# ArsD minibinder: residue swaps on a two-helix design

The target is ArsD, the arsenical resistance operon trans-acting repressor, from Lacticaseibacillus manihotivorans; the stretch used here may be one domain of it. The binder is a 63-residue minibinder. Every structure and every outcome on this page is a computed prediction, and nothing was measured in a lab.

Target sequence: MKIVSCVPPEEKSPDWPLFQLLATNGAIPSVEFEAIVIRDRNDILRIPNAQVRFEAVHDGLDGFPIVLVDGVIKTRGRLLTGAEYEDLIDGLSIQGA

Starting design: SLEEIKALIAKLENILRQFEIVLEQSRELGASEEDLASIRRVREKVRQLWVDAIRRAIEEANQ

Backbone model:
Amino acid sequence: MKIVSCVPPEEKSPDWPLFQLLATNGAIPSVEFEAIVIRDRNDILRIPNAQVRFEAVHDGLDGFPIVLVDGVIKTRGRLLTGAEYEDLIDGLSIQGA
Amino acid sequence: SLEEIKALIAKLENILRQFEIVLEQSRELGASEEDLASIRRVREKVRQLWVDAIRRAIEEANQ
């Protein structure tokens, strides 16, 4: 499973520090975390979803942050919460046992 | 392999050490007490992964 958070510069959500911790450390078996901080076109090109790339180019970042799970939009306008991370980890424990 | 399990243990220990910083940063950004409790539960789930990795390392070393 790969979780990608696409965020505007200077993201200030209280949910951002947990994601940064998980993304920086590659933290959980079977889960990859990536943060894409969108500063320029090269950052947009890294986004693994064509609709989200289109939105970033044509509509700007007002609909961000956007979180992708295996390339599928999970959230718009917010990051995942701690509770959503709990659910994801619980799902992996069932499969990873 | 034992080497892979040891690498996982080191990663999990590093993550666990940083959770207090995460809790403080989230609080400073306006996290509610319920949000902070959720982050603590994520930490406990990561701690269980760490415990399981240690158990696997001991089992692998004894073979």

The starting design set two helices against the target. On helix 1, F19 and V22 lay against a greasy patch of target L18 and L21, with V22 also reaching P17. L29, near the end of that helix, sat among target K12, S13, P14 and P17, while S26 hydrogen-bonded to the backbone of P14. Further back, N14 hydrogen-bonded to target N25, I15 touched L21, N25 and A27, and L8 met P29. Helix 2 supplied charge: R41 formed a salt bridge with target E86, and K45 formed one with D90. Between them, S38 and V42 lay close to target G82.

## 1. F19L and K45V

Trial 1 made two swaps, F19L on helix 1 and K45V on helix 2. Together they were predicted to impair binding severely, so the starting design remained the best design so far. F19 had covered target L18 and L21, while K45 had paired with D90 and lain along E86 and I89. The model gave no reliable placement for the variant, so its new contacts can't be read. Valine has no charge to offer D90, which may be part of the loss, but the two swaps were not separated.

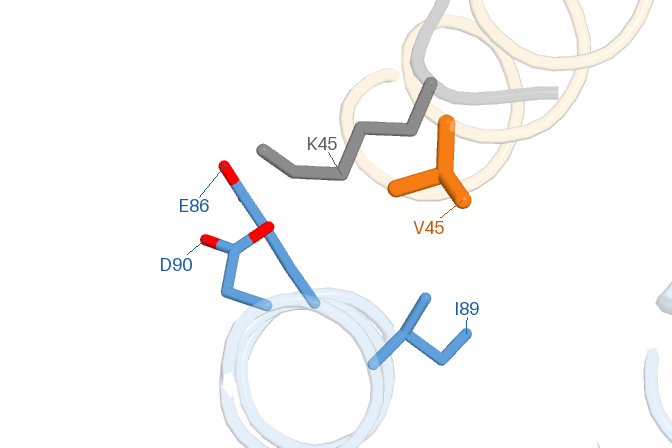
Close-up of K45V from trial 1, with the old side chain in gray, the new one in orange and target residues E86, I89 and D90 in blue. The close-ups each come from a single predicted structure, whose polar contacts are dashed; the text goes by what most predictions agree on, which may be fewer bonds.

## 2. Q25E and A31G

Trial 2 combined Q25E, late in helix 1, with A31G in the loop. Predicted binding was essentially unchanged, and the starting design was kept. E25 still rested on target P17, as Q25 had, and residue 31 stayed at the fringe of P14 either way. Binder D35 now came near target D15, an unfavorable meeting of like charges, though apparently not a costly one here.

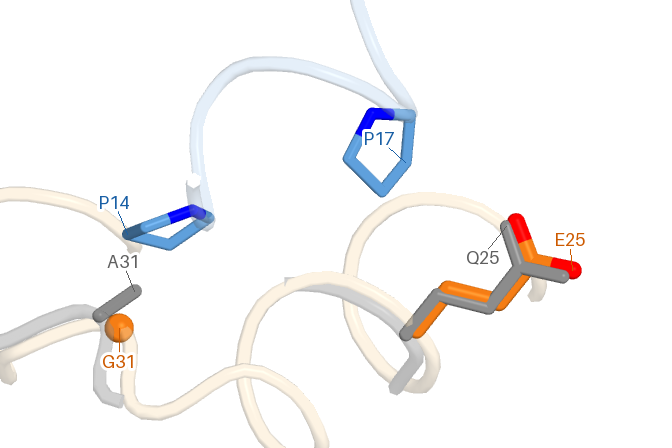
Close-up of Q25E and A31G, with target residues P14 and P17.

## 3. N14R

The third trial was a single swap on helix 1, N14R. The variant was expected to be a weaker binder, and the starting design stayed in place. N14 had shared a hydrogen bond with target N25; R14 held no lasting contact with the target. A likely reason is that arginine's larger, charged side chain found no acidic partner beside the neutral N25.

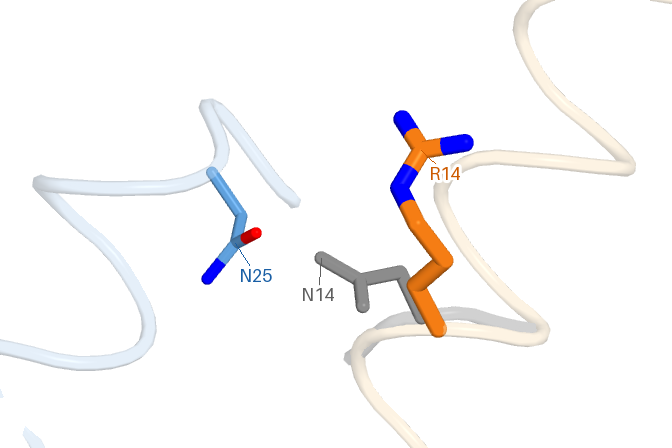
Close-up of N14R, with target residue N25.

## 4. L29K and V42A

Trial 4 paired L29K on helix 1 with V42A on helix 2. The pair was predicted to bind far more weakly and was not carried forward. L29 had nestled among target K12, S13, P14 and P17, and V42 had touched L18 and G82. No dependable pose came back for the variant. Lysine brings a positive charge toward target K12, and alanine gives L18 less surface to rest on; either could have hurt, and the trial can't say which did.

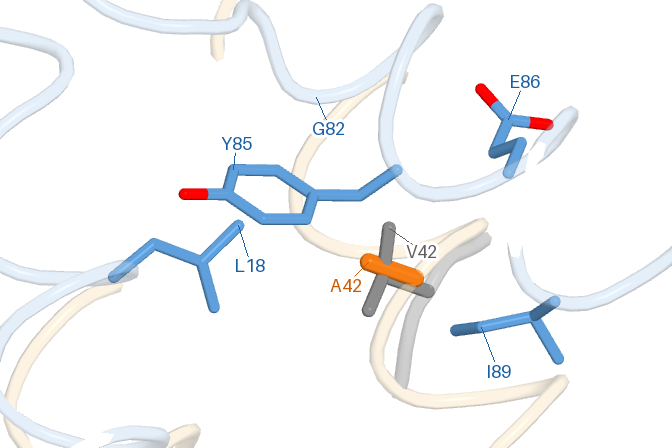
Close-up of V42A, laid onto the earlier design's pose, with target residues L18, G82, Y85, E86 and I89.

## 5. A31S and R41H

Here the loop swap A31S came with R41H on helix 2. This double variant underperformed the best design so far by a wide margin in silico, and the starting design stood. A31 had only grazed target P14, whereas R41 had held a salt bridge with E86. The variant's position could not be predicted with confidence. Histidine is mostly uncharged at neutral pH, so a weaker pull on E86 is a plausible cause, though A31S was never tested alone.

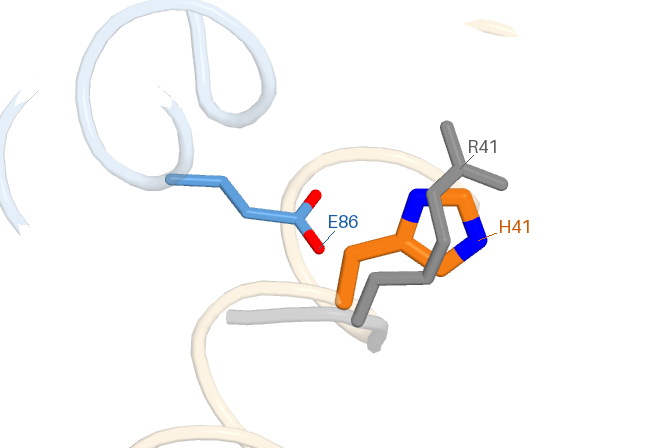
Close-up of R41H, with target residue E86.

## 6. G30P and I39V

Trial 6 changed the loop with G30P and helix 2 with I39V. Predicted binding was greatly reduced, leaving the starting design as the reference. Both original residues sat at the edge of the interface, G30 near target P14 and I39 near L18, so their contacts alone don't account for so large a drop. The variant's pose was too uncertain to help. Proline is much stiffer than glycine, and a disturbed loop is one possible explanation.

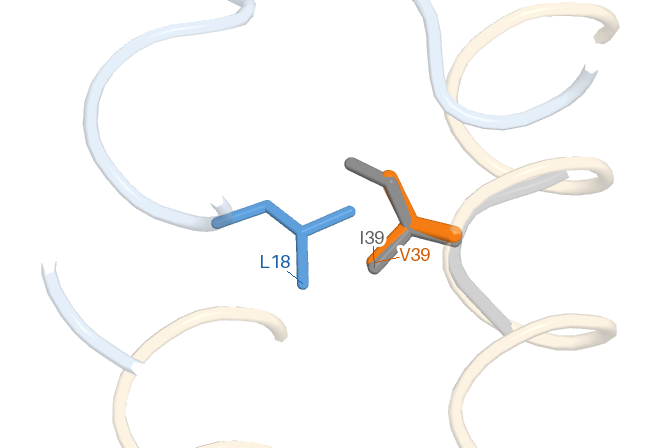
Close-up of I39V, laid onto the earlier design's pose, with target residue L18.

## 7. Q18T and L29A

Both swaps in trial 7 fell on helix 1: Q18T and L29A. The result was predicted to bind more weakly, and the best design so far did not change. Q18 had lain against target L21, and L29 had filled the space around K12, S13, P14 and P17. The model could not settle on a placement for the variant. Alanine is much smaller than leucine and would cover less of the two prolines, which may explain some of the loss.

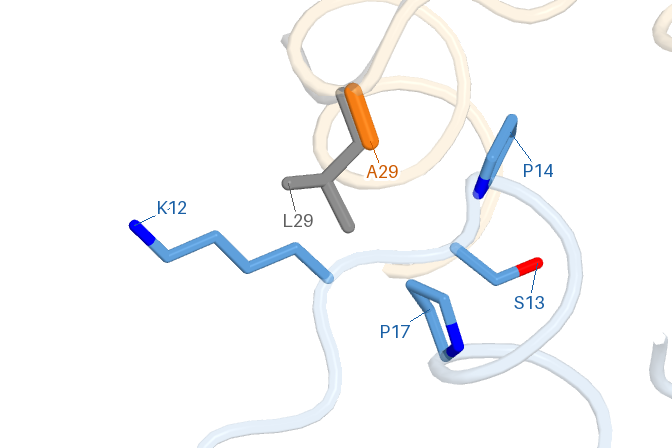
Close-up of L29A, with target residues K12, S13, P14 and P17.

## 8. Q18S

Trial 8 tested Q18S alone. Predicted binding was about the same, so the starting design was retained. S18 still touched target L21, despite being shorter than glutamine. Across the interface, V42 lost its contact with L18, with no clear effect on the outcome. The long side chain at position 18 seems to have been dispensable.

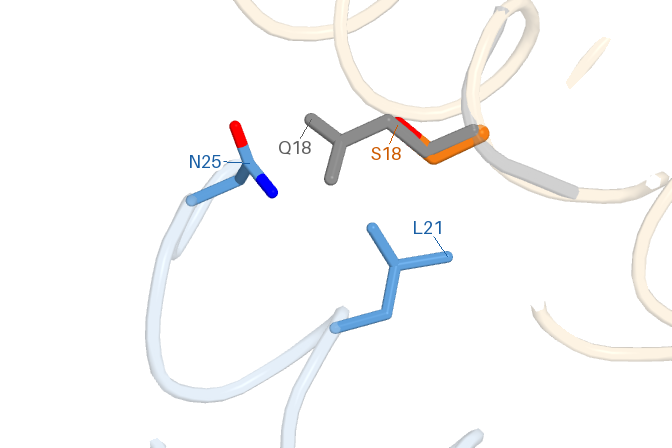
Close-up of Q18S from trial 8, with target residues L21 and N25.

## 9. S26M and S38K

This trial joined S26M on helix 1 to S38K on helix 2. The combination was predicted to impair binding severely and was dropped. S26 had hydrogen-bonded to the backbone of target P14. S38 had sat against G82, with hydrogen bonds to the backbone of A83 and to E86. The variant had no trustworthy pose. Lysine is far larger than serine, so crowding beside G82 is a reasonable suspicion, but S26M may share the blame.

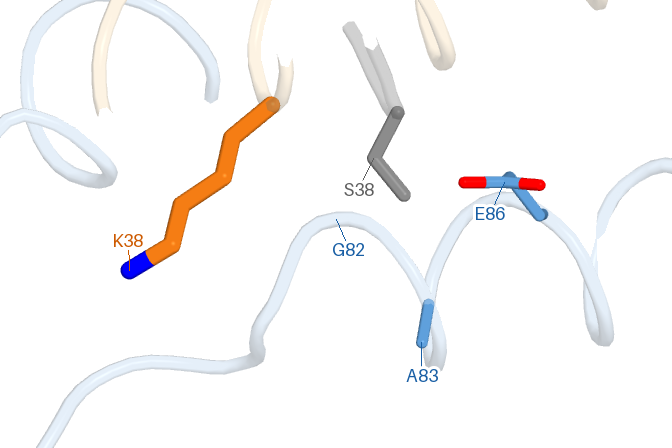
Close-up of S38K, with target residues G82, A83 and E86.

## 10. Q18S and D35Q

Trial 10 brought back Q18S and added D35Q, near the start of helix 2. This pair was expected to be a stronger binder than the starting design, and it became the best design so far. S18 again touched target L21. D35 had made no lasting contact, while Q35 lightly brushed P14 and D15. Since Q18S alone had changed little, the gain depended on adding D35Q; removing a negative charge near the acidic D15 probably helped.

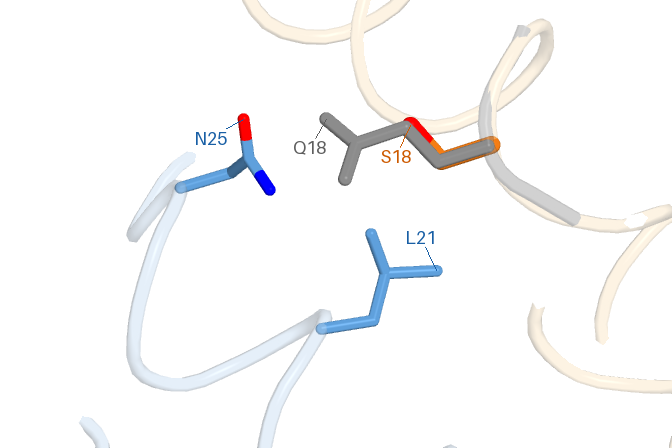
Close-up of Q18S from trial 10, with target residues L21 and N25.

## 11. A31K and K45E

Starting now from the design with S18 and Q35, trial 11 made A31K in the loop and K45E on helix 2. It was predicted to bind far more weakly and was set aside. K45 had formed a salt bridge with target D90 and lain along E86 and I89. No firm pose emerged for the variant. Glutamate would place a negative charge beside two target acids, a likely source of repulsion, though A31K was changed at the same time.

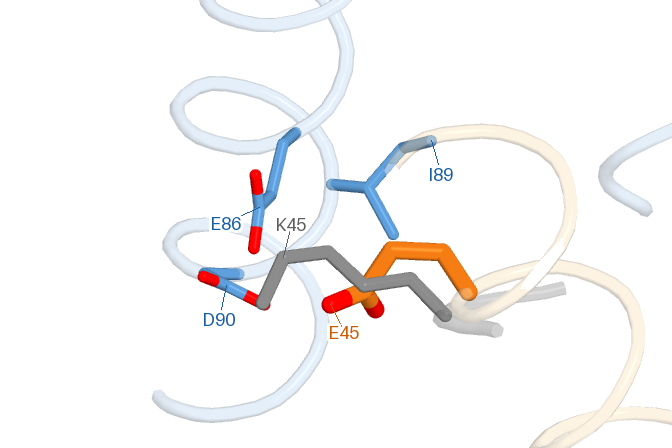
Close-up of K45E, with target residues E86, I89 and D90.

## 12. A31K and L49I

A31K appeared again in trial 12, this time with L49I on helix 2. Predicted binding was again much reduced, and the S18/Q35 design remained in front. K31 did gain a salt bridge with target D15 and contact with P14. Elsewhere, S26 lost its hydrogen bond to the P14 backbone, L29 pulled away from K12 and S13, and residue 49 moved from I89 to I28. One new charge pair evidently did not make up for this wider shift.

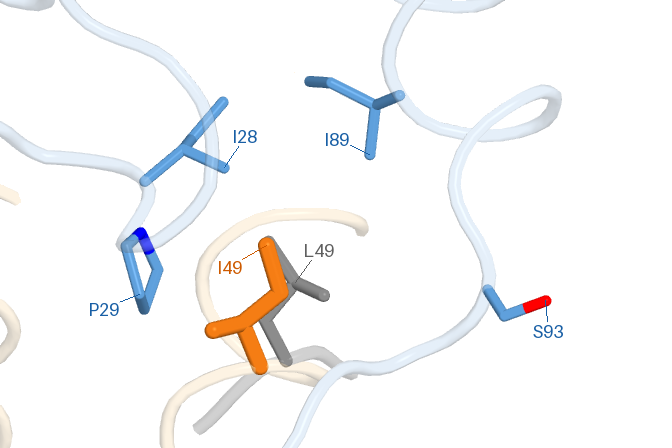
Close-up of L49I, with target residues I28, P29, I89 and S93.

## 13. L29Y and A31L

Trial 13 swapped two neighbors at the end of helix 1 and in the loop, L29Y and A31L. The variant was expected to be a much weaker binder, and the best design so far held. L29 had been surrounded by target K12, S13, P14 and P17, with A31 just reaching P14. Where the altered residues would sit could not be predicted reliably. Tyrosine is bulkier than leucine and carries a polar hydroxyl, so it may fit this pocket poorly.

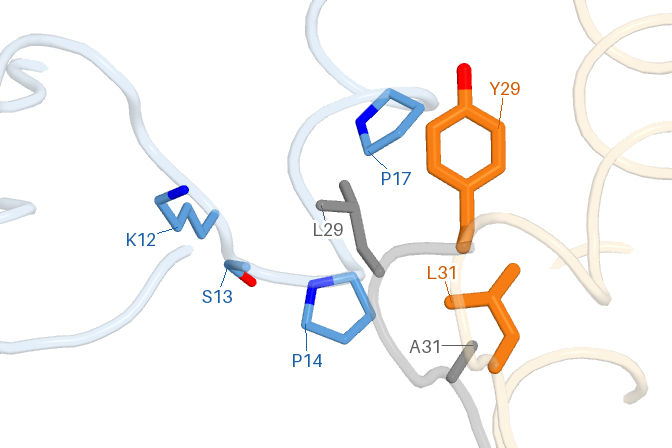
Close-up of L29Y and A31L, laid onto the earlier design's pose, with target residues K12, S13, P14 and P17.

## 14. I15A

One swap on helix 1, I15A, made up trial 14. It was predicted to improve binding, and it was carried forward with S18 and Q35. I15 had touched target L21, N25 and A27; the smaller A15 kept only N25. The contacts therefore don't explain the gain. They show only that the bulk of isoleucine was not needed here.

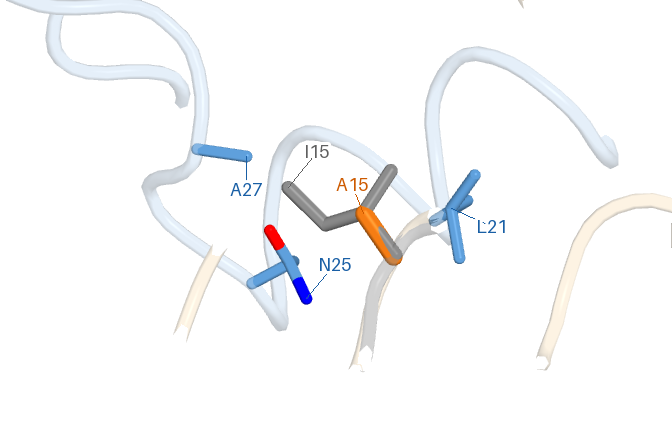
Close-up of I15A, with target residues L21, N25 and A27.

## 15. F19H and S38T

Trial 15 combined F19H on helix 1 with S38T on helix 2. The double swap underperformed in silico, so the A15 design was kept. H19 held on to target L21 but lost L18. T38 lay against G82 and Y85 without the hydrogen bonds S38 had made to E86 and the A83 backbone. Q35 gained a hydrogen bond to D15, yet V42, K45 and L49 each lost a contact. Histidine is more polar than phenylalanine, a probable handicap beside two leucines.

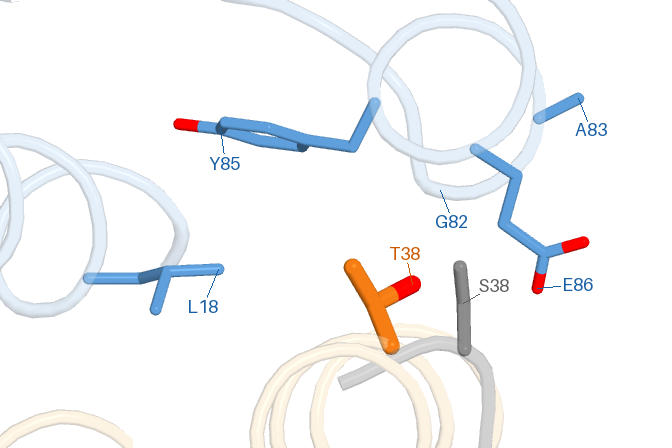
Close-up of S38T, with target residues L18, G82, A83, Y85 and E86.

## 16. L29Y and V42N

L29Y returned in trial 16, joined by V42N on helix 2. Binding was predicted to be severely impaired, and the A15 design stayed the best so far. V42 had by now been touching target L18, G82 and Y85, with L29 still among K12, S13, P14 and P17. The model offered no convincing pose. Asparagine's polar side chain is a poor match for L18, but L29Y may have done as much harm.

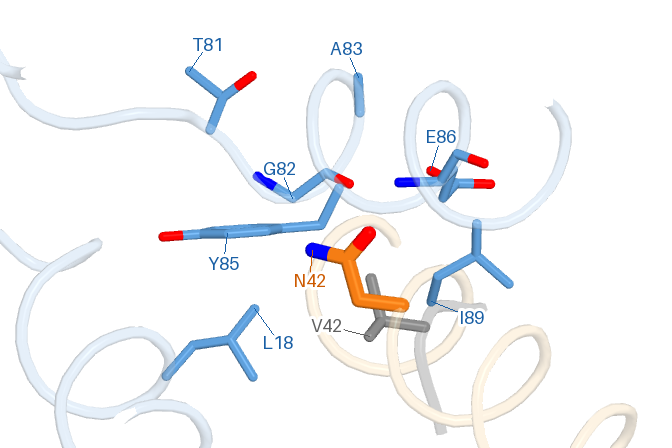
Close-up of V42N, laid onto the earlier design's pose, with target residues L18, T81, G82, A83, Y85, E86 and I89.

## 17. K11Q and V22A

Trial 17 made K11Q and V22A, both on helix 1. Predicted binding held steady, and the A15 design was not replaced. Residue 11 stayed on the margin, near target N25 and G26. A22 kept P17 and L21 but gave up L18, as expected of a smaller side chain. I39 on helix 2 picked up a contact with L18, which may have offset that loss.

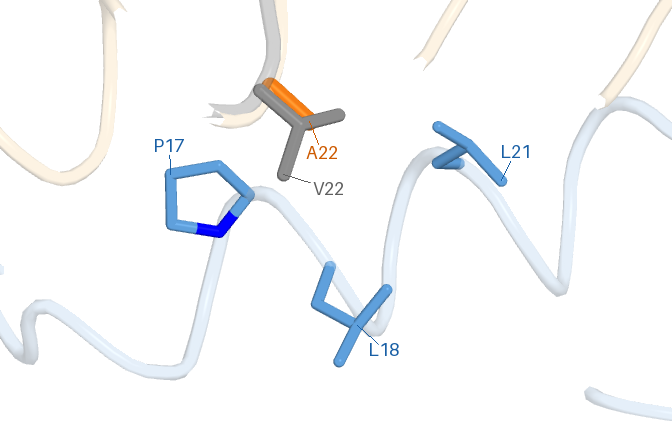
Close-up of V22A, with target residues P17, L18 and L21.

## 18. F19V

Trial 18 tested position 19 alone, with F19V. The variant was predicted to bind far more weakly, and the A15 design remained. F19 had spanned target L18 and L21; V19 only skimmed L21. K11 gained a contact with A27, which did not compensate. Valine is smaller and has no aromatic ring, so it probably leaves much of the leucine patch uncovered.

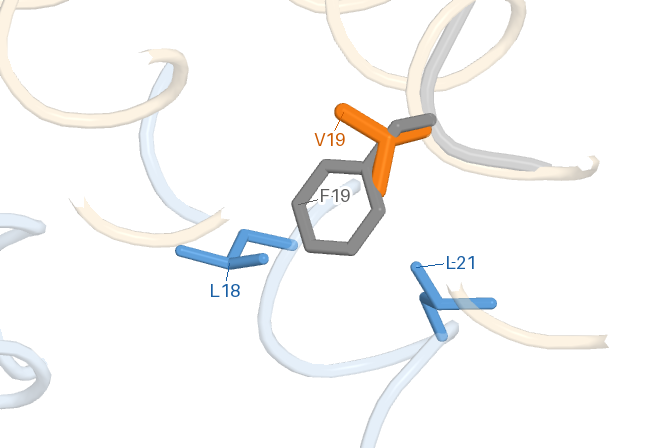
Close-up of F19V, with target residues L18 and L21.

## 19. S26L and A61L

Trial 19 joined S26L on helix 1 to A61L, near the far end of helix 2. The pair outperformed the A15 design in silico and took its place. S26 had hydrogen-bonded to the P14 backbone; L26 instead laid a greasy side chain against P14, a sensible match for proline. Residue 61 touched nothing on the target before or after. S18 gained a hydrogen bond to N25, while V22, Q25 and L29 each lost a contact. The two swaps were not tested apart, so the credit is shared.

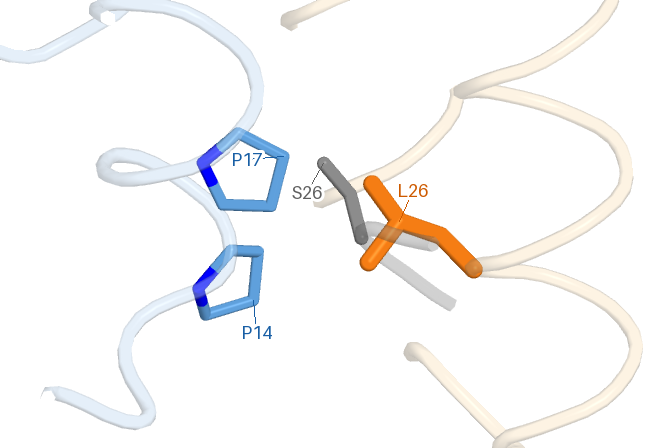
Close-up of S26L, with target residues P14 and P17.

## The final design

The best design overall was the one from trial 19. It carries I15A, Q18S, S26L, D35Q and A61L, and it is predicted to bind far more tightly than the starting design, with a confidently modelled interface.

Final design: SLEEIKALIAKLENALRSFEIVLEQLRELGASEEQLASIRRVREKVRQLWVDAIRRAIEELNQ

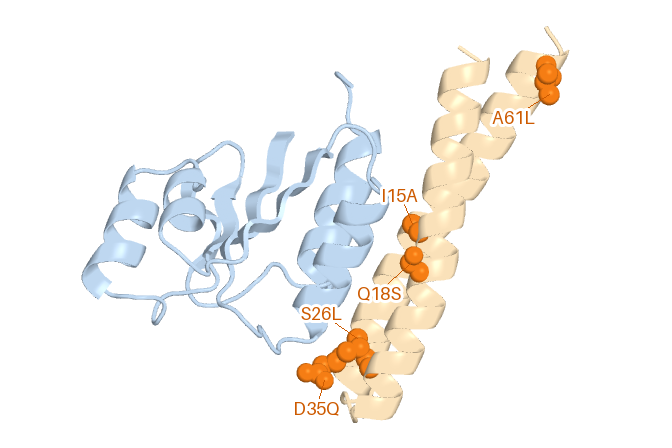
The whole final complex, with the target in pale blue, the binder in pale orange and the side chains that differ from the start as orange spheres.

## What this target wants from a binder

The predictions favor a greasy helix 1 laid over target L18 and L21. Position 19 is the clearest case: phenylalanine was preferred, valine alone cost a great deal, and leucine and histidine fared badly in company. Position 22 is more forgiving, since alanine was tolerated alongside K11Q.

Around target P14 and P17, leucine looks best at position 29. Lysine, alanine and tyrosine all did worse there, though always beside a second swap. Leucine at 26 also appears to suit P14, with the credit shared with A61L.

Near target N25, small or modest polar residues are favored: alanine at 15, serine at 18 and asparagine at 14, where arginine was a poor substitute.

Helix 2 should meet the target's acids with positive charge. Arginine at 41 faces E86 and lysine at 45 faces D90; swaps that removed or reversed these charges did badly, though never in isolation. Between them, a small serine at 38 and a valine at 42 seem to suit the surface around G82, with the same caution. Near D15, a neutral glutamine at 35 looks better than an aspartate.

The predictions advise against shrinking F19, placing acids near E86 and D90, or counting on one new salt bridge to rescue a shifted interface. Loop changes at 30 and 31 call for care: A31G was harmless with Q25E, but the other loop swaps all came in failing pairs, so their own effects remain unknown.